The target is a glutaredoxin family protein from Actinomycetota: MPVTLMLLTRKECHLCEQARQAMQRVGHAVGVSWWERDVDTDAELSYEYGDRVPVVLLRGVEHSFWRVDEARLIADLGG

The starting binder is a nanobody: QVQLQESGGGSVQAGGSLRLSCVASGSTSRINEMDWYRQAPGKQRELVAGIIGDYITFYGDFVKGRFTISRDNAKNTVYLQMDSLKPEDTAVYYCAAIAARDYRDYSDYWGHGTQVTVSS

Backbone model:
């Protein structure tokens, strides 16, 4: 089964660009696709996650916030 | 321990609509993500849409706004509303669920699939 890897972000977010670059590196290293969702497209997303973006979800569970833990994420993806 | 049953498939003309349903039963309390996949003959199974919890949705690139995933308040049923259907959408559609204690302790479950056929 393909793994679901998601990055929650916001527009005009300095840390979010660094997180996108990190997700690109992880996705390339382990051969997985990932998704991005802007938290401001949904009031519940903004309420739950807005103060902690960028947030990484792995298999629907929070893996990290503000910074991508690339080494741990690669390990958890089997890379 | 989780059983998934899809319904709502069938035949429709191009431009038409179908609504797929997936009911989860069994040990459903740890399900934190439900997804729709599809597989056409000779192709690999591909993600159509997913929903994490009640509200975090995501879609395969080919969907382009034509499909909407949703979940009822009981959280045991997910739907896929498919609009503006094209012959290229012809496939068996599978429901999948991820039950996770954490990102390293998880199980995934699959339904048996429901056929969608879109005629030109």
């Amino acid at each position: 089964m393909p793994v679901t890897l998601m990055l929650l972000t916001r527009k005009e977010c300095h840390l979010c660009e660094q997180a996108r670059q990190a997700m690109q590196r992880v996705g390339h290293a382990v051969g997985v696709s990932w998704w991005e969702r802007d938290v401001d497209t949904d009031a519940e997303l903004s309420y739950e996650y807005g103060d902690r973006v960028p947030v990484v979800l792995l298999r629907g569970v929070e893996h990290s916030f503000w910074r991508v833990d690339e080494a741990r994420l690669i390990a958890d993806l089997g890379g | 321990q989780v059983q998934l049953q899809e319904s709502g498939g069938g035949s429709v003309q191009a431009g038409g609509s179908l609504r797929l349903s997936c009911v989860a039963s069994g040990s459903t309390s740890r399900i934190n993500e439900m997804d729709w996949y599809r597989q056409a003959p000779g192709k690999q199974r591909e993600l159509v849409a997913g929903i994490i919890g009640d509200y975090i949705t995501f879609y395969g690139d080919f969907v382009k706004g034509r499909f909407t995933i949703s979940r009822d308040n009981a959280k045991n049923t997910v739907y896929l509303q498919m609009d503006s259907l094209k012959p290229e959408d012809t496939a068996v559609y599978y429901c999948a669920a991820i039950a996770a204690r954490d990102y390293r302790d998880y199980s995934d479950y699959w339904g048996h699939g429901t056929q969608v056929t879109v005629s030109s």

The site spans the target's strands (M6, L8, W35, R37, L57, L58, V61, H63), its N-terminal residues, the R59–G60 loop, and helical patches around L45 and D76. The nanobody meets it mainly through CDR2 and CDR3, with help from CDR1 and the framework. Numbering runs sequentially along each chain, without an antibody scheme. All structures and binding changes here are computed, and none is measured. Each mutant is built on and compared with the best design so far, called the reference.

We begin with Y106F in CDR3, where the tyrosine lies against target R59 and hydrogen bonds to it. The mutant ranks about level with the start, which remains the reference. F106 loses the hydrogen bond but still rests on R59, and binder R104 comes near the like charge of target R72. The hydroxyl appears dispensable.

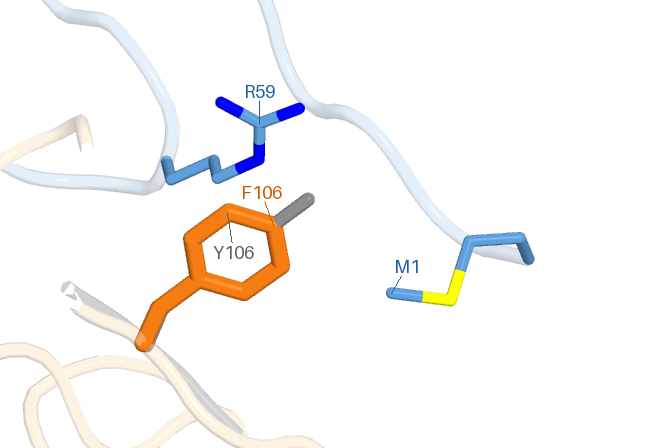
Y106F near target M1 and R59, with the old side chain gray, the new one orange and target residues blue. Here and below, any dashes link polar atoms that lie close in one sampled model; only those that persist from model to model count as bonds in the text.

Next come E33R and A100G. In CDR1, E33 packs against and hydrogen bonds to target T4, while A100 in CDR3 only grazes target R59 and V61. Predicted binding is essentially unchanged, and neither change is kept. R33 makes the same kinds of contact with T4, plausibly because a threonine hydroxyl can either donate or accept a hydrogen bond. G100 has no lasting contact.

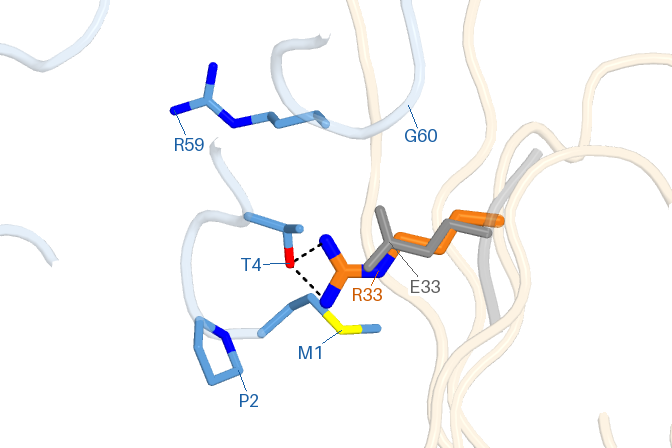
E33R with target P2, T4, R59 and G60.

Y103F and R104Y change neighbors in CDR3. Y103 lies on target L58, H63 and D76 and hydrogen bonds to R72 and, through its backbone, to R59. Binder R104 leans on target D76. The calculation has no real preference, so the reference stands. Both new rings preserve the packing, and F103 loses the bond to R72, which suggests that bond is worth little.

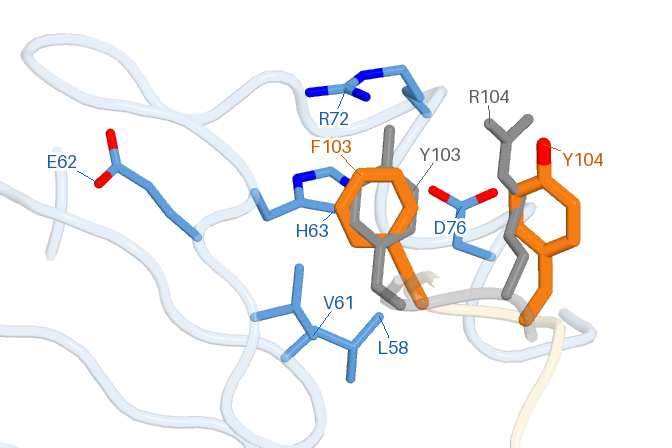
Y103F and R104Y with target L58, H63, R72 and D76.

Y55R is paired with D108L. Y55 in CDR2 rests on target E44 and L45, and D108 in CDR3 just reaches target M1. This mutant is predicted to bind more tightly and becomes the reference. R55 retains the packing, forms salt bridges with target D42 and E44, and makes a backbone hydrogen bond to target R37 as binder T57 loses its own. L108 settles on target P2. Arginine seems well suited to this acidic patch, although the pairing leaves the credit unassigned.

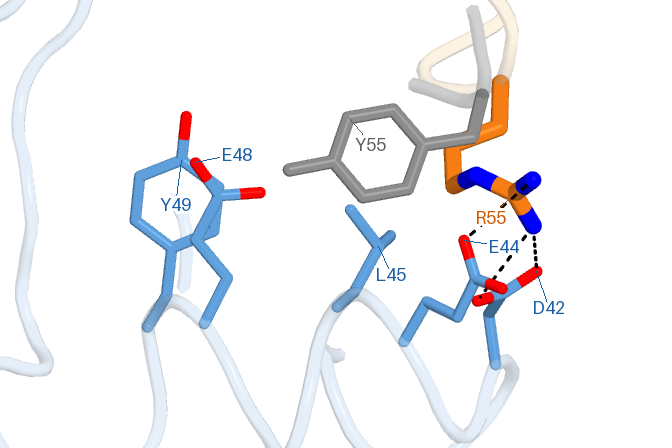
Y55R with target D42, E44, L45 and Y49.

Y59V and Y106Q replace two binder tyrosines, the first now only brushing target W35 and the second still engaging target R59. The pair ranks far worse and is dropped. No reliable bound arrangement emerges, so there are no new contacts to read. Losing the ring against R59 may matter, but so may the change in CDR2.

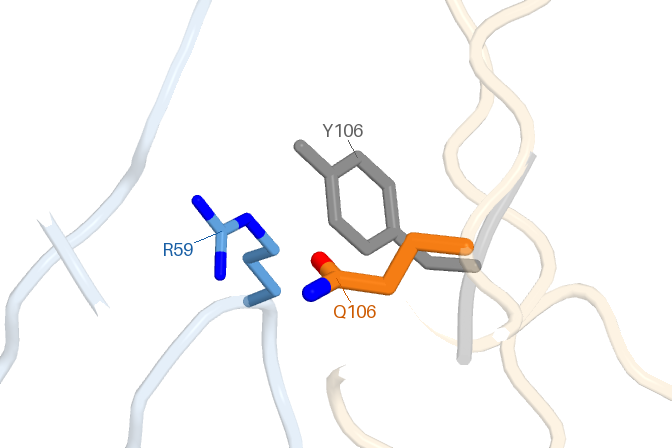
Y106Q beside target R59, with the mutant laid onto the earlier design's pose.

N32Y and Y106W enlarge two side chains at the same target loop. N32 in CDR1 lightly touches target R59, G60 and V61, and Y106 holds R59. The calculation strongly disfavors this mutant and cannot place it with confidence, so the reference is unchanged. Crowding around the loop is a possible cause, from either ring or both.

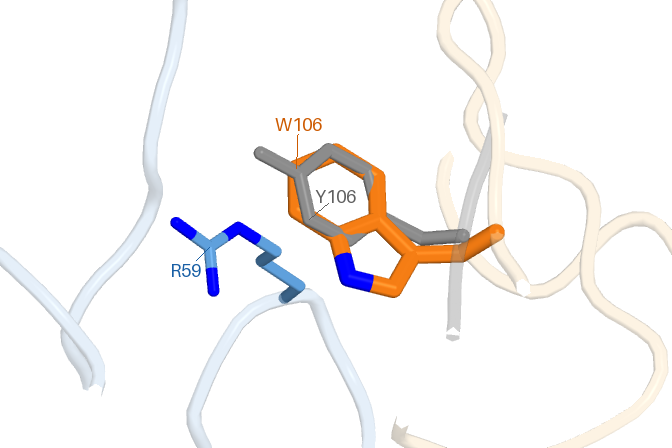
Y106W superimposed on the earlier design's pose, next to target R59.

In CDR3, I98V trims a residue that only skims target R59, while L108D returns the leucine on target P2 to the original aspartate. Together they are predicted to stabilize the complex, and both are carried forward. V98 and D108 now pack against target M1, joined by binder A96 and by W110, which leaves P2. Binder T57 also gains a hydrogen bond to target R37. The benefit may come from gathering several side chains around the flexible methionine.

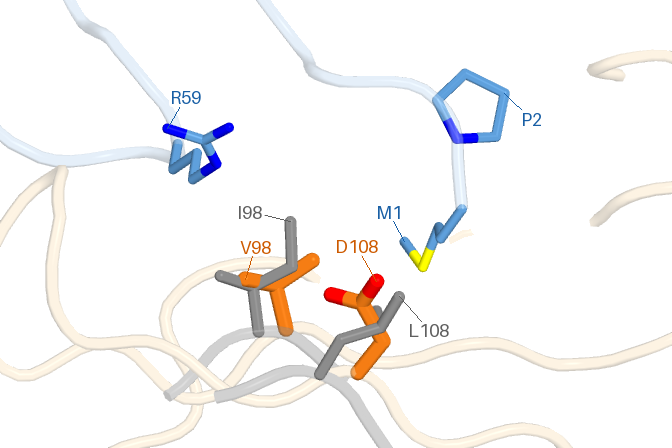
L108D and I98V with target M1, P2 and R59.

E33F and D102S alter the glutamate bonded to target T4 and a CDR3 residue in marginal contact with target V61. The mutant is predicted to bind much more weakly and is set aside. F33 spreads over target P2, T4 and R59 without the hydrogen bond, while S102 stays peripheral. CDR2 also loses contacts with target L8, R37 and L57. The likelier culprit is F33, since both polar residues seen there could satisfy the T4 hydroxyl, but it is not tested alone.

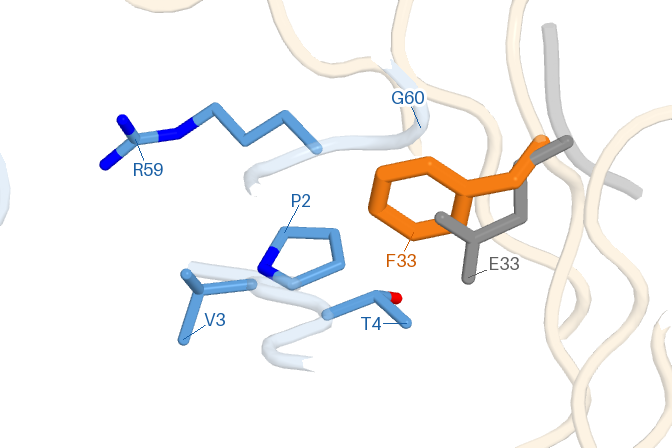
E33F with target P2, T4, R59 and G60.

R55P comes with R104H. R55 has its salt bridge to target D42, its backbone bond to R37 and its packing on E44 and L45, whereas R104 now hardly reaches target D76. The mutant ranks far worse than the reference, which stays. Neither new residue keeps a steady hold on the target. Proline removes the charge and constrains the backbone, so it could disturb both the acidic contact and the shape of CDR2.

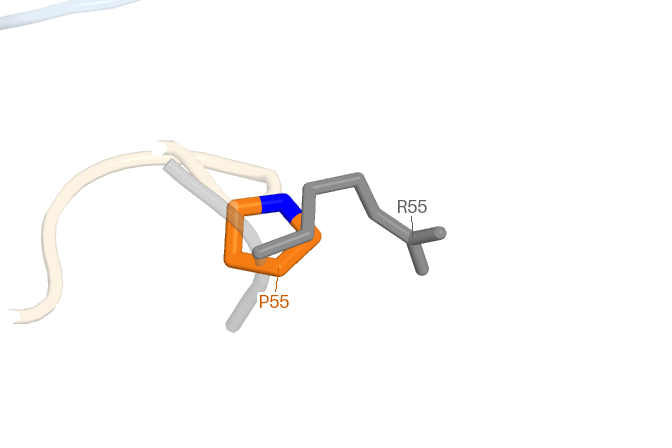
R55P with the old binder laid onto the new pose and no target residue close enough to draw.

D102S appears again, now with Y103V. D102 grazes target V61, and Y103 covers target L58, V61, H63 and D76 while bonding to R59 and R72. The calculation favors the pair, making it the new reference. V103 gives up H63 and R72 but keeps the other packing and the backbone bond to R59, and S102 remains at the margin. A compact hydrophobic residue seems sufficient at 103, though the contacts do not explain the gain.

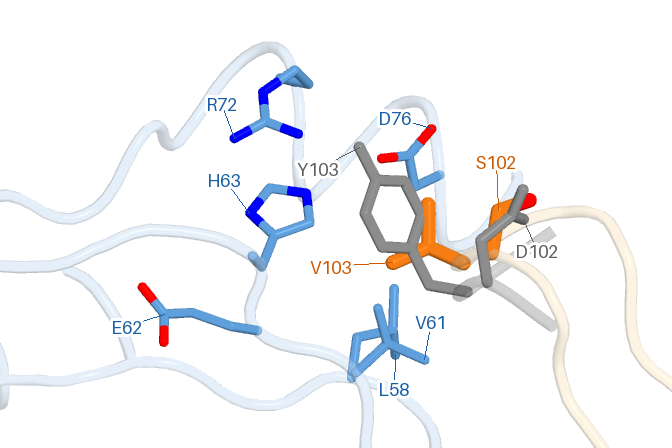
Y103V and D102S with target L58, V61, H63, R72 and D76.

R55Y and F58G both fall in CDR2, where R55 pairs with target D42 and F58 lies across target T4, M6 and W35. They are predicted to destabilize the complex severely and are not retained. Y55 still rests on target E44 and L45 but lacks the salt bridge and backbone bond, and G58 scarcely reaches M6 and W35. Removing the ring probably leaves a hydrophobic patch uncovered, compounding the lost charge pair.

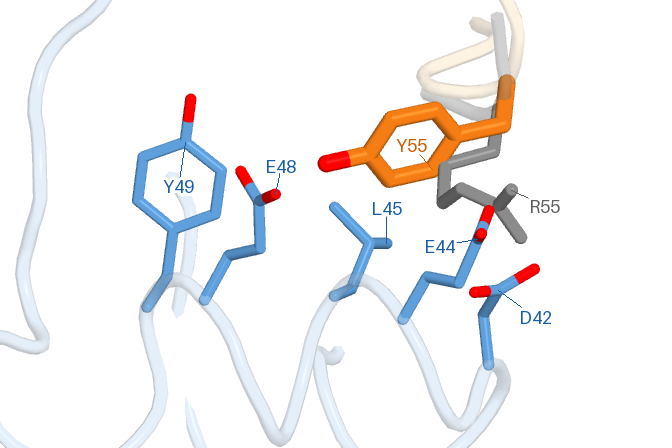
R55Y with target D42, E44, L45 and Y49.

A97P and A100P replace two CDR3 alanines with only faint contacts, A97 to target M1 and A100 to target R59 and V61. The mutant is predicted to bind far worse and is discarded. Its position on the target is too uncertain to interpret. Because the alanines touch so little, the prolines may act by distorting the loop.

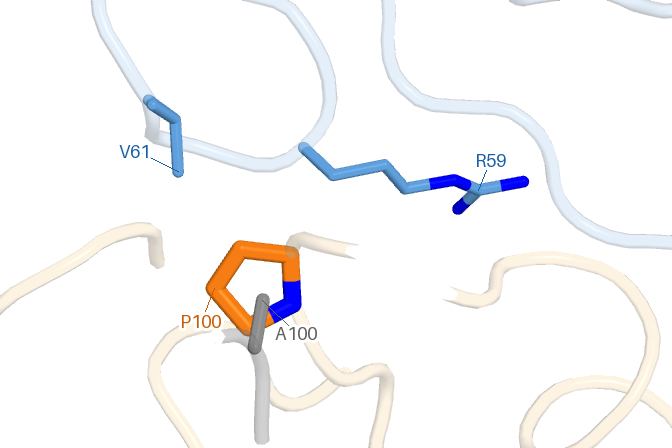
A100P with target R59 and V61.

N32T is a single change to the asparagine sitting loosely beside target R59, G60 and V61. It ranks better and takes over as the reference. T32 hydrogen bonds to the backbone of R59 and packs against G60. A short, branched side chain plausibly holds its hydroxyl in place close to a loop whose glycine leaves the main chain accessible.

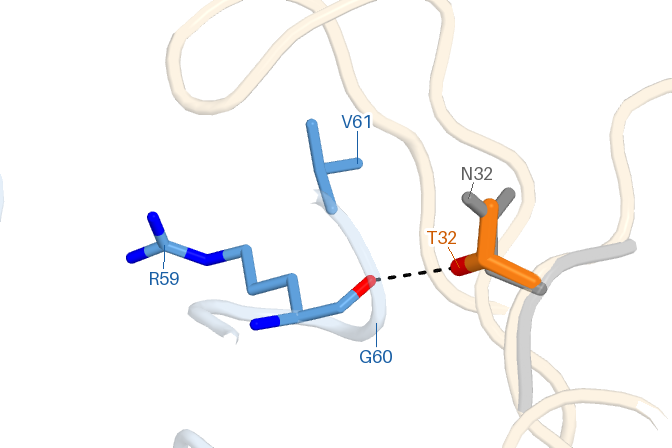
N32T with target R59, G60 and V61.

S102R puts a long, positive side chain where serine just brushes target V61. Predicted binding hardly moves, and the serine stays. R102 has the same glancing contact, so this position seems to have little say in the interface.

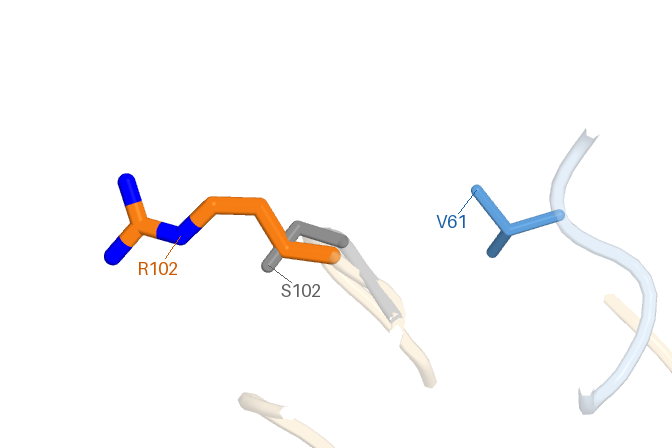
S102R beside target V61.

I56L and F58V reshape the hydrophobic part of CDR2. I56 contacts target M6, L8, L45 and Y49, and F58 covers target T4, M6 and W35. The pair is strongly disfavored by the calculation and left behind. L56 trades Y49 for target R37, V58 holds only W35, and CDR3 loses packing on target M1 and L58. Hydrophobicity alone appears insufficient here without the matching size and shape.

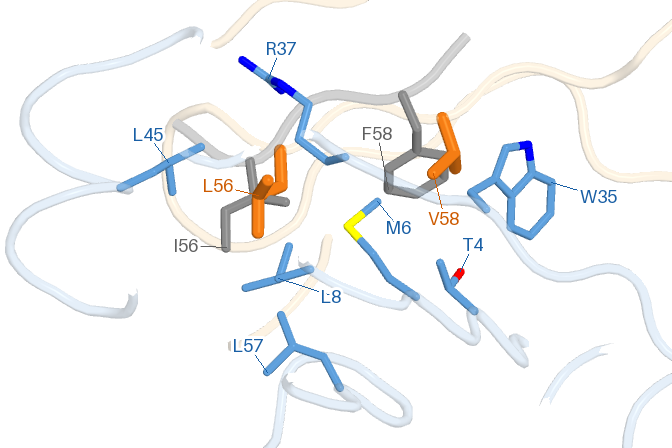
I56L and F58V with target T4, M6, L8, W35, R37 and L45.

R55Y is now made alone, replacing the arginine that bonds to target D42 and R37 and lies on E44 and L45. The mutant is predicted to bind more weakly, so arginine remains. Y55 keeps the packing but loses both polar interactions, with nothing else shifting, which argues that they account for arginine's advantage. The penalty is smaller than with F58G included, suggesting that the glycine carried its own cost, although the reference has since changed at position 32.

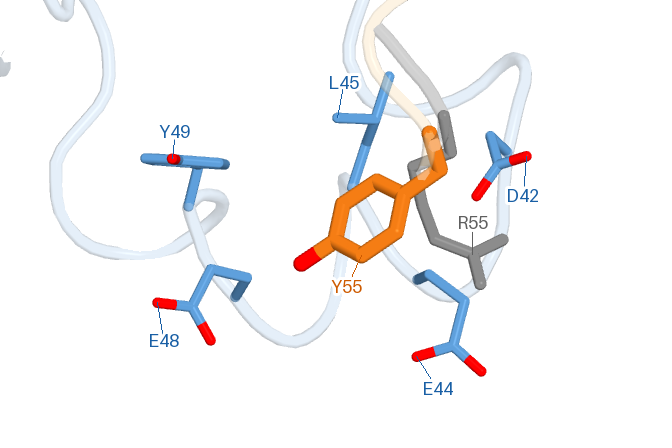
R55Y shown against target D42, E44, L45 and E48.

T57Y and Y106H change the threonine hydrogen bonded to target R37 and the tyrosine that packs against and bonds to target R59. This mutant ranks far worse and is not adopted. The calculation finds no dependable placement for it. Tyrosine may be too bulky at 57, or histidine a poor partner for arginine, but the two cannot be separated.

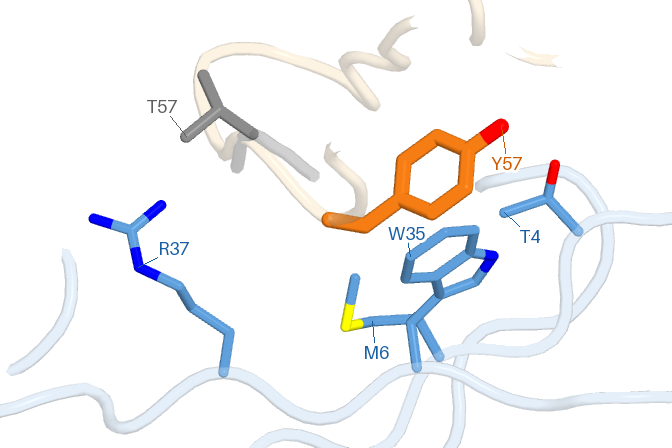
T57Y laid onto the earlier design's pose, with target T4, M6, W35 and R37.

F58Y adds a hydroxyl to the ring on target T4, M6 and W35, and A100L enlarges the alanine grazing target R59 and V61. The pair is predicted to destabilize the complex greatly, and the reference holds. Y58 keeps the same partners, L100 packs against R59, and binder V103 loses contact with V61. These modest differences do not explain so large a penalty. A buried hydroxyl and crowding in CDR3 are both possibilities.

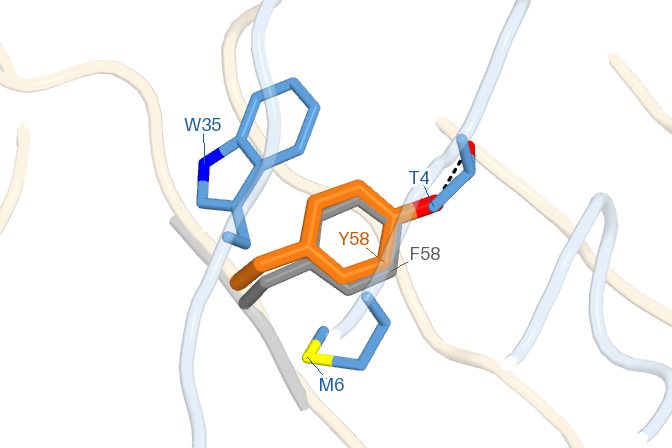
F58Y with target T4, M6 and W35.

The best design overall carries N32T, Y55R, I98V, D102S and Y103V, with position 108 back at aspartate. It ranks far better than the start, and its interface is predicted with confidence.

Its sequence is: QVQLQESGGGSVQAGGSLRLSCVASGSTSRITEMDWYRQAPGKQRELVAGIIGDRITFYGDFVKGRFTISRDNAKNTVYLQMDSLKPEDTAVYYCAAVAARSVRDYSDYWGHGTQVTVSS

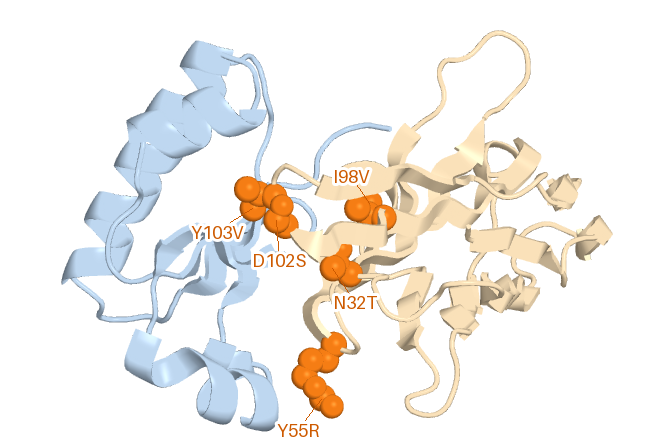
The whole final complex, with the target pale blue, the binder pale orange and the side chains that differ from the start as orange spheres.

Against this target, the predictions favor a CDR2 that combines charge with closely fitted hydrophobic packing. Arginine at binder position 55 pairs with target D42, I52, I56 and F58 cover the surface around target M6, and T57 hydrogen bonds to target R37. In CDR1 they favor a small hydrogen-bonding residue, threonine, at 32 against the target's R59–G60 loop, and a polar partner for target T4 at 33, where glutamate and arginine both serve. In CDR3 the favored arrangement has A96, V98 and D108 joining framework W110 around target M1, a hydrophobic residue as small as valine at 103, and tyrosine or phenylalanine at 106 against target R59. Binder R104 ends up in a salt bridge with target D76, though tyrosine was tolerated there earlier, and position 102 looks permissive.

The calculations argue against giving up R55, replacing F58, putting bulky rings at 32, 33 or 57, using glutamine, histidine or tryptophan at 106, and introducing proline at 55, 97 or 100. Most of those warnings rest on paired changes, so the best-supported predicted preferences are the two isolated by single mutants: arginine at 55 and threonine at 32.